Nanobody design against a DUF7253 domain-containing protein

The target is a DUF7253 domain-containing protein, with this sequence: MARFYGIVGFGNTVEVRPGVMEDVIVEKPYYGDVLRPARSFEQGEKVISDVTASNRISVVADDYANENVFAIRFVEWKGVLWSVSNVEEQRPRLIFRLGEVYNGPRAPAPDSGDE

The starting nanobody, numbered sequentially along its chain, is: QVQLQESGGGLVQAGGSLTLSCAVSGLAPSTYNMGWFRQAPGKEREFVAAINGRIEFSYYTDSVKGRFTISRDNAKNTVFLQMNSLKPEDTAVYYCAAFPPSATLREIVKGEADYWGQGTQVTVSS

Co-folded model of the target and the binder:
Amino acid sequence: MARFYGIVGFGNTVEVRPGVMEDVIVEKPYYGDVLRPARSFEQGEKVISDVTASNRISVVADDYANENVFAIRFVEWKGVLWSVSNVEEQRPRLIFRLGEVYNGPRAPAPDSGDE
Amino acid sequence: QVQLQESGGGLVQAGGSLTLSCAVSGLAPSTYNMGWFRQAPGKEREFVAAINGRIEFSYYTDSVKGRFTISRDNAKNTVFLQMNSLKPEDTAVYYCAAFPPSATLREIVKGEADYWGQGTQVTVSS
Repeated sequence: MARFYGIVGFGNTVEVRPGVMEDVIVEKPYYGDVLRPARSFEQGEKVISDVTASNRISVVADDYANENVFAIRFVEWKGVLWSVSNVEEQRPRLIFRLGEVYNGPRAPAPDSGDE
Repeated sequence: QVQLQESGGGLVQAGGSLTLSCAVSGLAPSTYNMGWFRQAPGKEREFVAAINGRIEFSYYTDSVKGRFTISRDNAKNTVFLQMNSLKPEDTAVYYCAAFPPSATLREIVKGEADYWGQGTQVTVSS
């Protein structure tokens, strides 16, 4: 039930020099909700699988997110970038299941992108 | 060399089921997005379904939602299309296609694929 606001990263193919194409990350902020974990906090041995299922983020998708969903790389949550293991479409929302910590590339900083 | 080879087409009665397979060679199993397209006689090729190469995500055209399921087996480098509750309107040549991991949904739906298979005929009789 917690409100979500964070960065989502998408891969994109851009021309970095004439005739040279590279795959770079585009980052955009989204609003949504942290979906409530399964109600298993008391009955013992189910905690590990329920905890794994509890890392789901619902975002209000814009045109960019809907167009680039196949290229998703990560979701920022609690100051950490998380890879995405599953996506569900529930218009107008996209629901991301978070995976392991994302250690891949990020969008270039505006000043360093001039290099 | 990249090759996509479809199989599993045939003649089936309306309401029946059929499973298409697409054998993929020359591509890394988890780096490409895969799709199925179809072309009925006298019609433009149209998008059916796509599956993400890296994560658990599939996307379907509205007319097949709930009836068709796209899946993959990365150990066998194979993509499947399970078609249930088939209708005469599903009659077409079905094509497998491969898209880079950065492909947008628009590029996928429009069929701007890097590689295509040869197609397999599906005929649904009433």

All structures and outcomes here are computed: a score for the modelled interface, rather than an experiment, decides how each mutant fares.

1. What does p.Ile55Asp do in the binder's CDR2, where isoleucine packs against the target's Val84 and Ser85? Predicted affinity falls steeply from the starting design, our baseline. The model finds no reliable binding pose, probably because a charged side chain is costly to bury against valine.

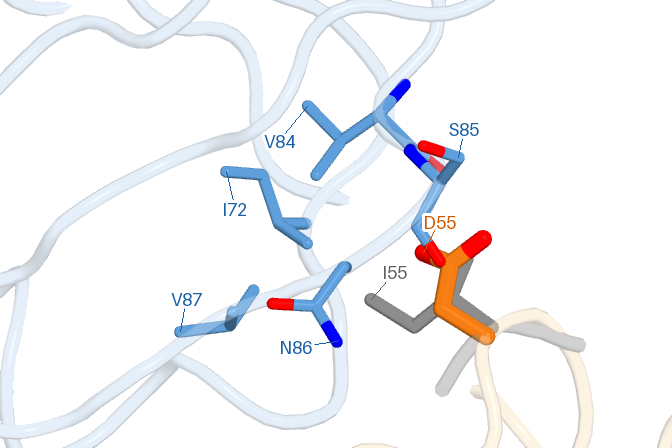
The p.Ile55Asp mutant is overlaid on the baseline pose near target Val84 and Ser85, with the old side chain gray, the new one orange and target residues blue. Each close-up shows one of several predicted models, with close polar atoms joined by dashes; the discussion ignores those that don't recur across predictions.

2. How does p.Phe57Val fare, replacing a CDR2 ring that lies against target Val69, Phe70 and Val87? It is far inferior by the score and cannot be placed with confidence. Valine is hydrophobic but likely too short to span this patch.

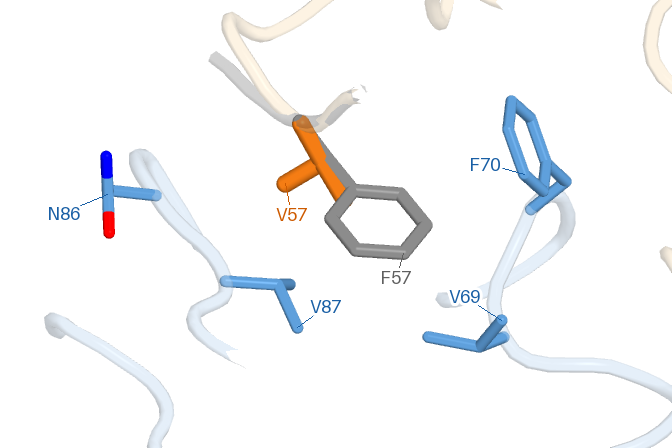
The p.Phe57Val mutant is overlaid on the baseline pose near target Val69, Phe70 and Val87.

3. What if that same ring gains a hydroxyl, through p.Phe57Tyr? Predicted affinity rises, and this mutant becomes the baseline. Tyr57 keeps all three hydrophobic partners and also packs against and hydrogen-bonds to target Glu89. The gain plausibly comes from adding a polar contact without giving up the ring.

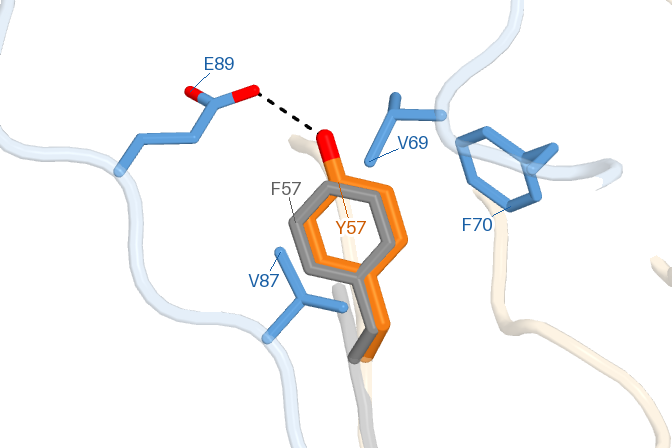
The p.Phe57Tyr edit is shown with target Val69, Phe70, Val87 and Glu89.

4. In CDR3, Leu105 packs on target Glu67 and Phe70 and shares a backbone hydrogen bond with Glu67; what follows from p.Leu105Asp? The mutant is much inferior by the score. Asp105 keeps that bond and adds others to the backbone of target Val69 and Phe70, while binder Arg106 trades its backbone bond to Glu67 for a salt bridge. These additions apparently cannot pay for burying an acid beside an aromatic ring and another acid.

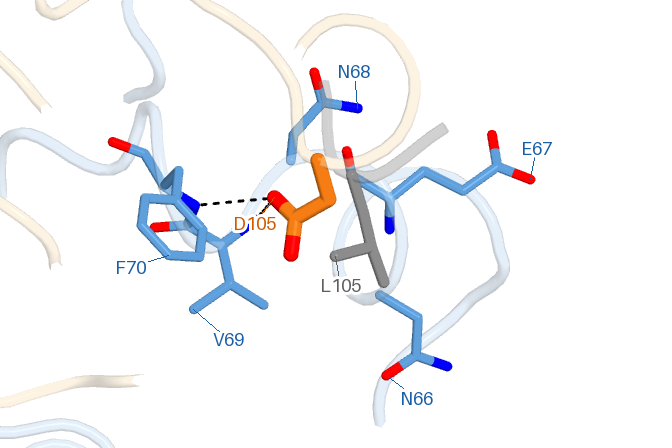
The p.Leu105Asp edit is shown with target Glu67, Asn68, Val69 and Phe70.

5. What is the effect of p.Asn52Asp, where the CDR2 amide rests on target Phe70 and hydrogen-bonds to its backbone? Predicted affinity falls. Asp52 still touches Phe70, but the bond disappears, as does binder Leu105's packing on that residue. Asparagine probably serves as a hydrogen-bond donor here, which a carboxylate cannot do.

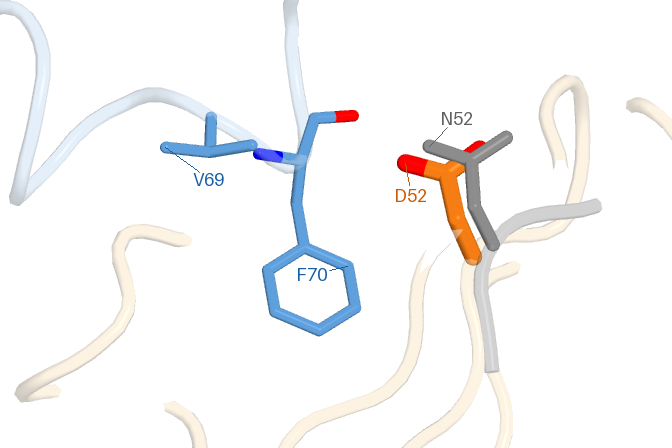
The p.Asn52Asp edit is shown with target Val69 and Phe70.

6. Pro101 in CDR3 only grazes target Phe70, Ala71 and Arg73, so what comes of p.Pro101Ile? A large fall in predicted affinity follows. Ile101 grazes the same residues, but binder Leu105 stops packing on target Glu67 and Arg106 loses its backbone bond there. Proline may help set the shape of the loop.

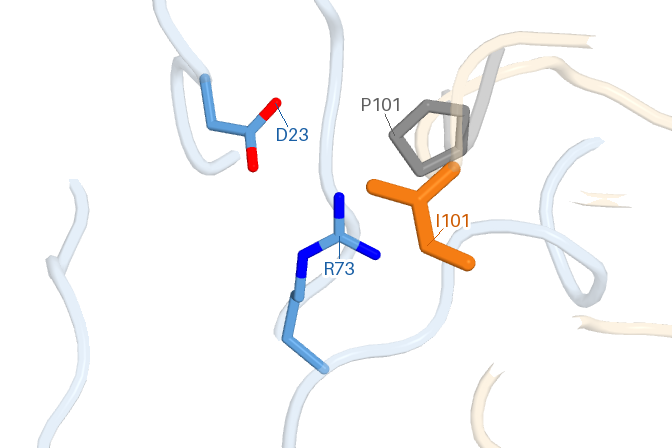
The p.Pro101Ile edit is shown with target Asp23 and Arg73.

7. How does p.Pro101Leu compare at this lightly touching position? It is inferior to the baseline by the score, though less severely. Leu101 brushes only target Phe70 and Ala71, and binder Arg106 gains a salt bridge with target Glu67. The contacts do not explain the loss, but both replacements fit a role for proline's rigidity.

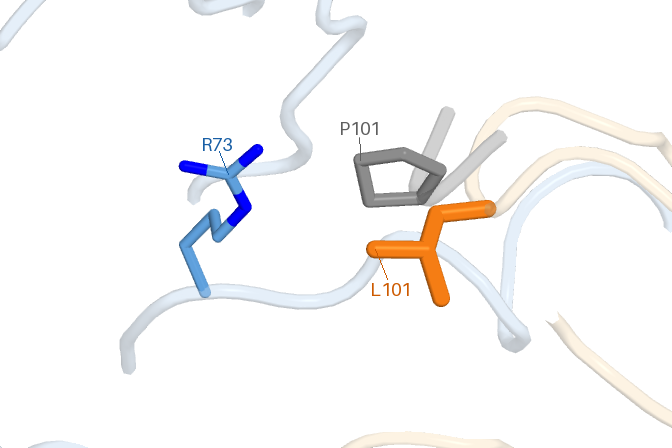
The p.Pro101Leu edit is shown with target Arg73.

8. What happens with p.Ser102Ile + p.Leu105Phe in CDR3, where serine touches target Asn12 and hydrogen-bonds to Thr13, and leucine contacts Glu67 and Phe70? Predicted affinity falls sharply, and no convincing pose remains. Losing the hydroxyl or crowding position 105 could be responsible; the pair cannot tell us which.

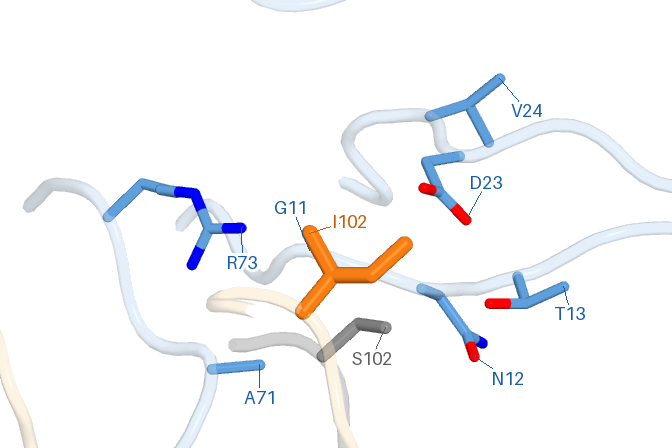
The p.Ser102Ile edit is shown with target Asn12, Thr13, Asp23 and Arg73.

9. How does a much larger side chain, from p.Ile55Trp, do where isoleucine meets target Val84 and Ser85? By the score it is far inferior, with no dependable pose. The fused rings may be too bulky for the space beside this target strand.

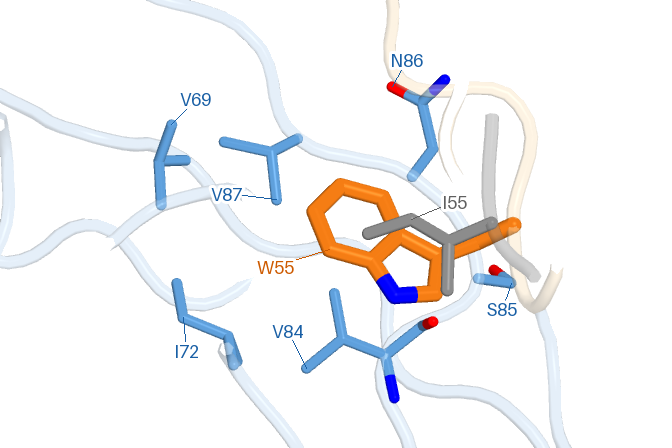
The p.Ile55Trp edit is shown with target Ile72, Val84, Ser85 and Val87.

10. Arg54 in CDR2 hydrogen-bonds to the backbone of target Ile72 near the like-charged Arg73, and Leu105 holds target Glu67 and Phe70; what does p.Arg54Lys + p.Leu105Pro bring? Predicted affinity falls a long way, and the pose becomes uncertain. Proline has no backbone NH to donate and lysine lacks arginine's branched bonding group, so either edit might contribute.

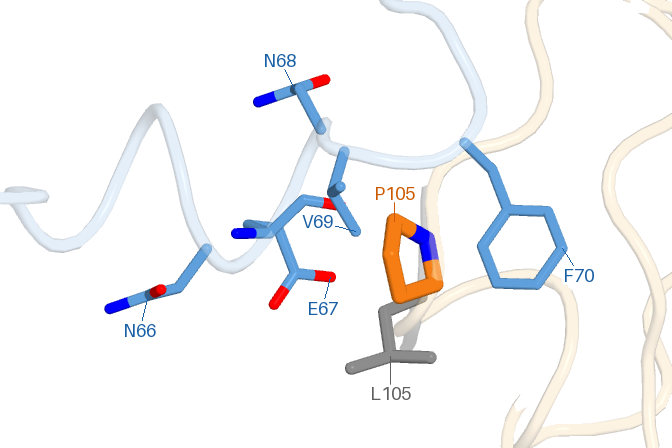
The p.Leu105Pro edit is overlaid on the baseline pose near target Glu67 and Phe70.

11. What about p.Glu56Phe + p.Tyr57Val, where Glu56 in CDR2 pairs its backbone with target Ser85 and Val87 and bonds to Asn86, and Tyr57 spans Val69, Phe70, Val87 and Glu89? The mutant is greatly inferior by the score and has no trustworthy pose. Valine at 57 was already damaging alone, so this says little about position 56.

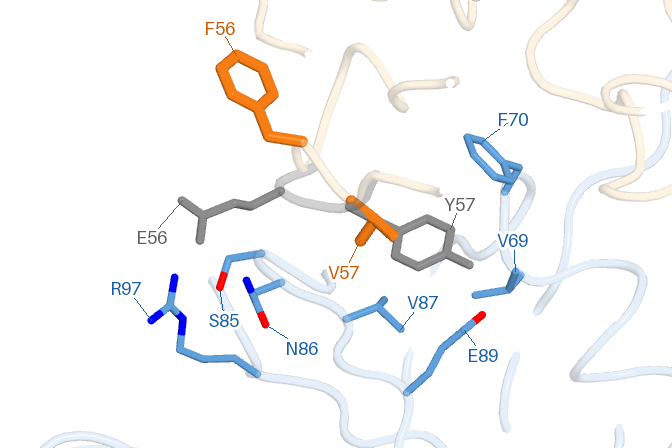
The p.Glu56Phe + p.Tyr57Val mutant is overlaid on the baseline pose near target Phe70, Asn86, Val87 and Glu89.

12. What does p.Ser102His do where serine touches target Asn12 and bonds to both the side chain and backbone of Thr13? It causes a steep fall in predicted affinity. His102 touches both residues and bonds to the Thr13 side chain, but loses the backbone bond. A rigid ring may fit this polar site poorly.

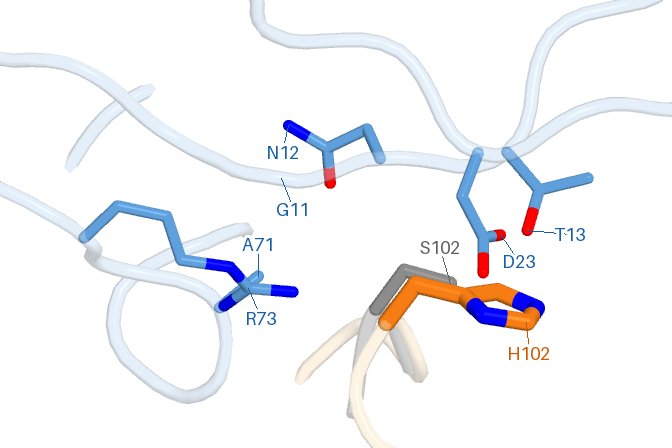
The p.Ser102His edit is shown with target Asn12, Thr13 and Asp23.

13. How does p.Arg54Gly + p.Arg106Ile fare, given that Arg54 bonds to the backbone of target Ile72 and the backbone of Arg106 bonds to target Glu67? It proves far inferior by the score, with no reliable placement. Glycine may loosen CDR2, and isoleucine removes a positive charge near Glu67, but their effects cannot be separated.

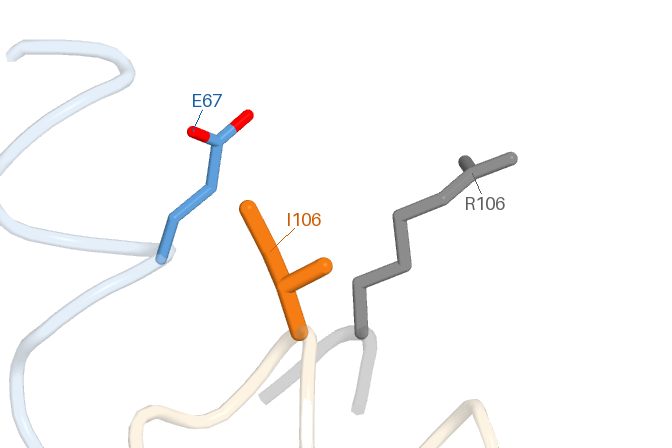
The p.Arg106Ile edit is shown with target Glu67.

14. What does a single ring, from p.Ile55Phe, do at the contact with target Val84 and Ser85? Predicted affinity rises, making this the new baseline. Phe55 keeps both partners and reaches target Ile72 and Val87, although binder Leu105 comes off target Phe70. Phenylalanine seems to fill more of this hydrophobic patch than isoleucine without the excess bulk of tryptophan.

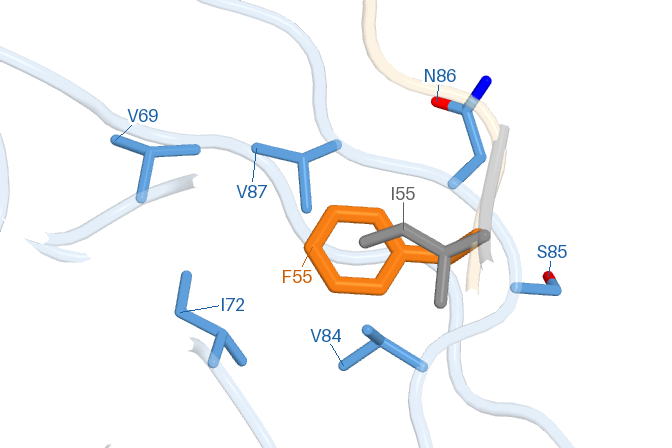
The p.Ile55Phe edit is shown with target Ile72, Val84, Ser85 and Val87.

15. With Arg54 now lying against target Arg73, and Phe55 covering Ile72, Val84, Ser85 and Val87, what results from p.Arg54Ser + p.Phe55Leu? Predicted affinity falls heavily. Ser54 makes no lasting contact and Leu55 misses Ile72, though binder Leu105 returns to target Phe70. Lost packing at either edited position may outweigh any relief from separating two positive charges.

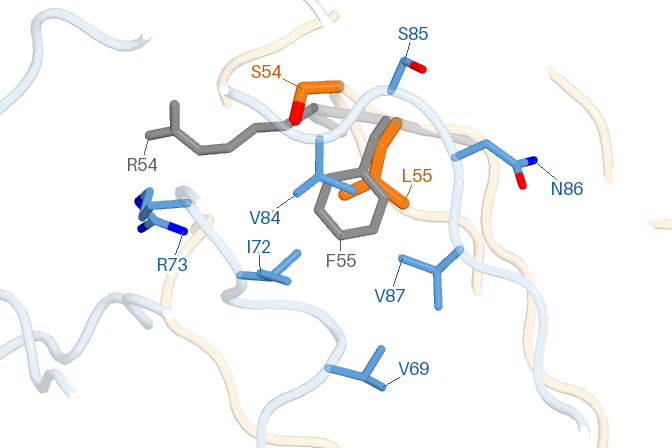
The p.Arg54Ser + p.Phe55Leu edits are shown with target Ile72, Arg73, Val84 and Val87.

16. In this baseline Ser102 touches target Asn12 and Thr13 and hydrogen-bonds to Asp23, Arg73 and the Asn12 backbone; what does p.Ser102Thr change? Predicted affinity holds about level, and the baseline stays. Thr102 packs on target Gly11, Asn12 and Asp23 and bonds to Thr13. A small hydroxyl-bearing side chain seems able to swap partners here at little cost.

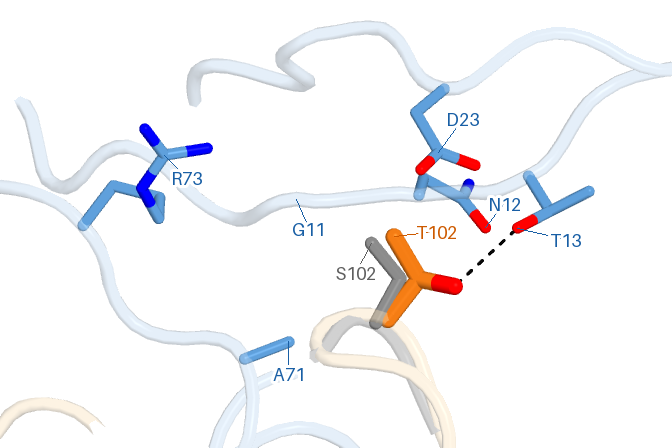
The p.Ser102Thr edit is shown with target Gly11, Asn12, Thr13 and Asp23.

17. What comes of p.Pro100Asn + p.Ser102Asn in CDR3, where proline has no steady target contact and serine bonds to target Asn12, Asp23 and Arg73? The mutant is superior by the score and becomes the baseline. Asn100 just brushes target Thr13, while Asn102 packs on Gly11 and Asn12 and bonds to Thr13, Asp23 and Arg73. An amide can both donate and accept hydrogen bonds, which may suit this mixed site, but freeing the backbone at 100 could also matter.

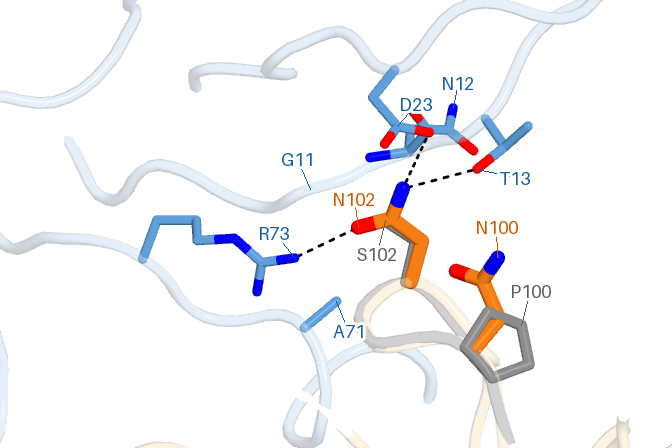
The p.Pro100Asn + p.Ser102Asn edits are shown with target Asn12, Thr13, Asp23 and Arg73.

The best design overall carries p.Ile55Phe + p.Phe57Tyr + p.Pro100Asn + p.Ser102Asn. Its interface is confidently modelled, and its predicted affinity is far above that of the starting design.

Its sequence is: QVQLQESGGGLVQAGGSLTLSCAVSGLAPSTYNMGWFRQAPGKEREFVAAINGRFEYSYYTDSVKGRFTISRDNAKNTVFLQMNSLKPEDTAVYYCAAFNPNATLREIVKGEADYWGQGTQVTVSS

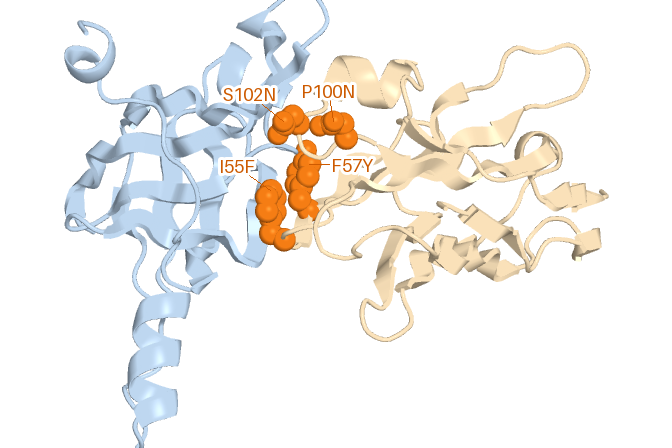
The final complex is shown with the target pale blue, the binder pale orange and the side chains that differ from the start as orange spheres.

What does this target want from a binder? The predictions favor enclosing its Phe70, which binder Asn33, Ala50, Asn52, Tyr57, Tyr59, Leu105 and Ile108 all touch, with an amide at 52 bonding to its backbone. Along the target strand from Val84 to Glu89, they favor single aromatic rings on either side of the backbone pairing made by binder Glu56: phenylalanine at 55 for hydrophobic packing, and tyrosine at 57 to reach Glu89 as well.

In CDR3, the predictions favor proline at 101 and a compact polar residue at 102, facing target Thr13, Asp23 and Arg73; the best design pairs asparagine there with Asn100. Binder Thr104, Leu105 and Arg106 hold target Glu67, the arginine through a salt bridge. Keeping binder Arg54 and Arg106 is prudent, although neither was changed alone. The predictions disfavor aspartate at 52, 55 or 105, tryptophan at 55, valine at 57, isoleucine or leucine at 101, and histidine at 102.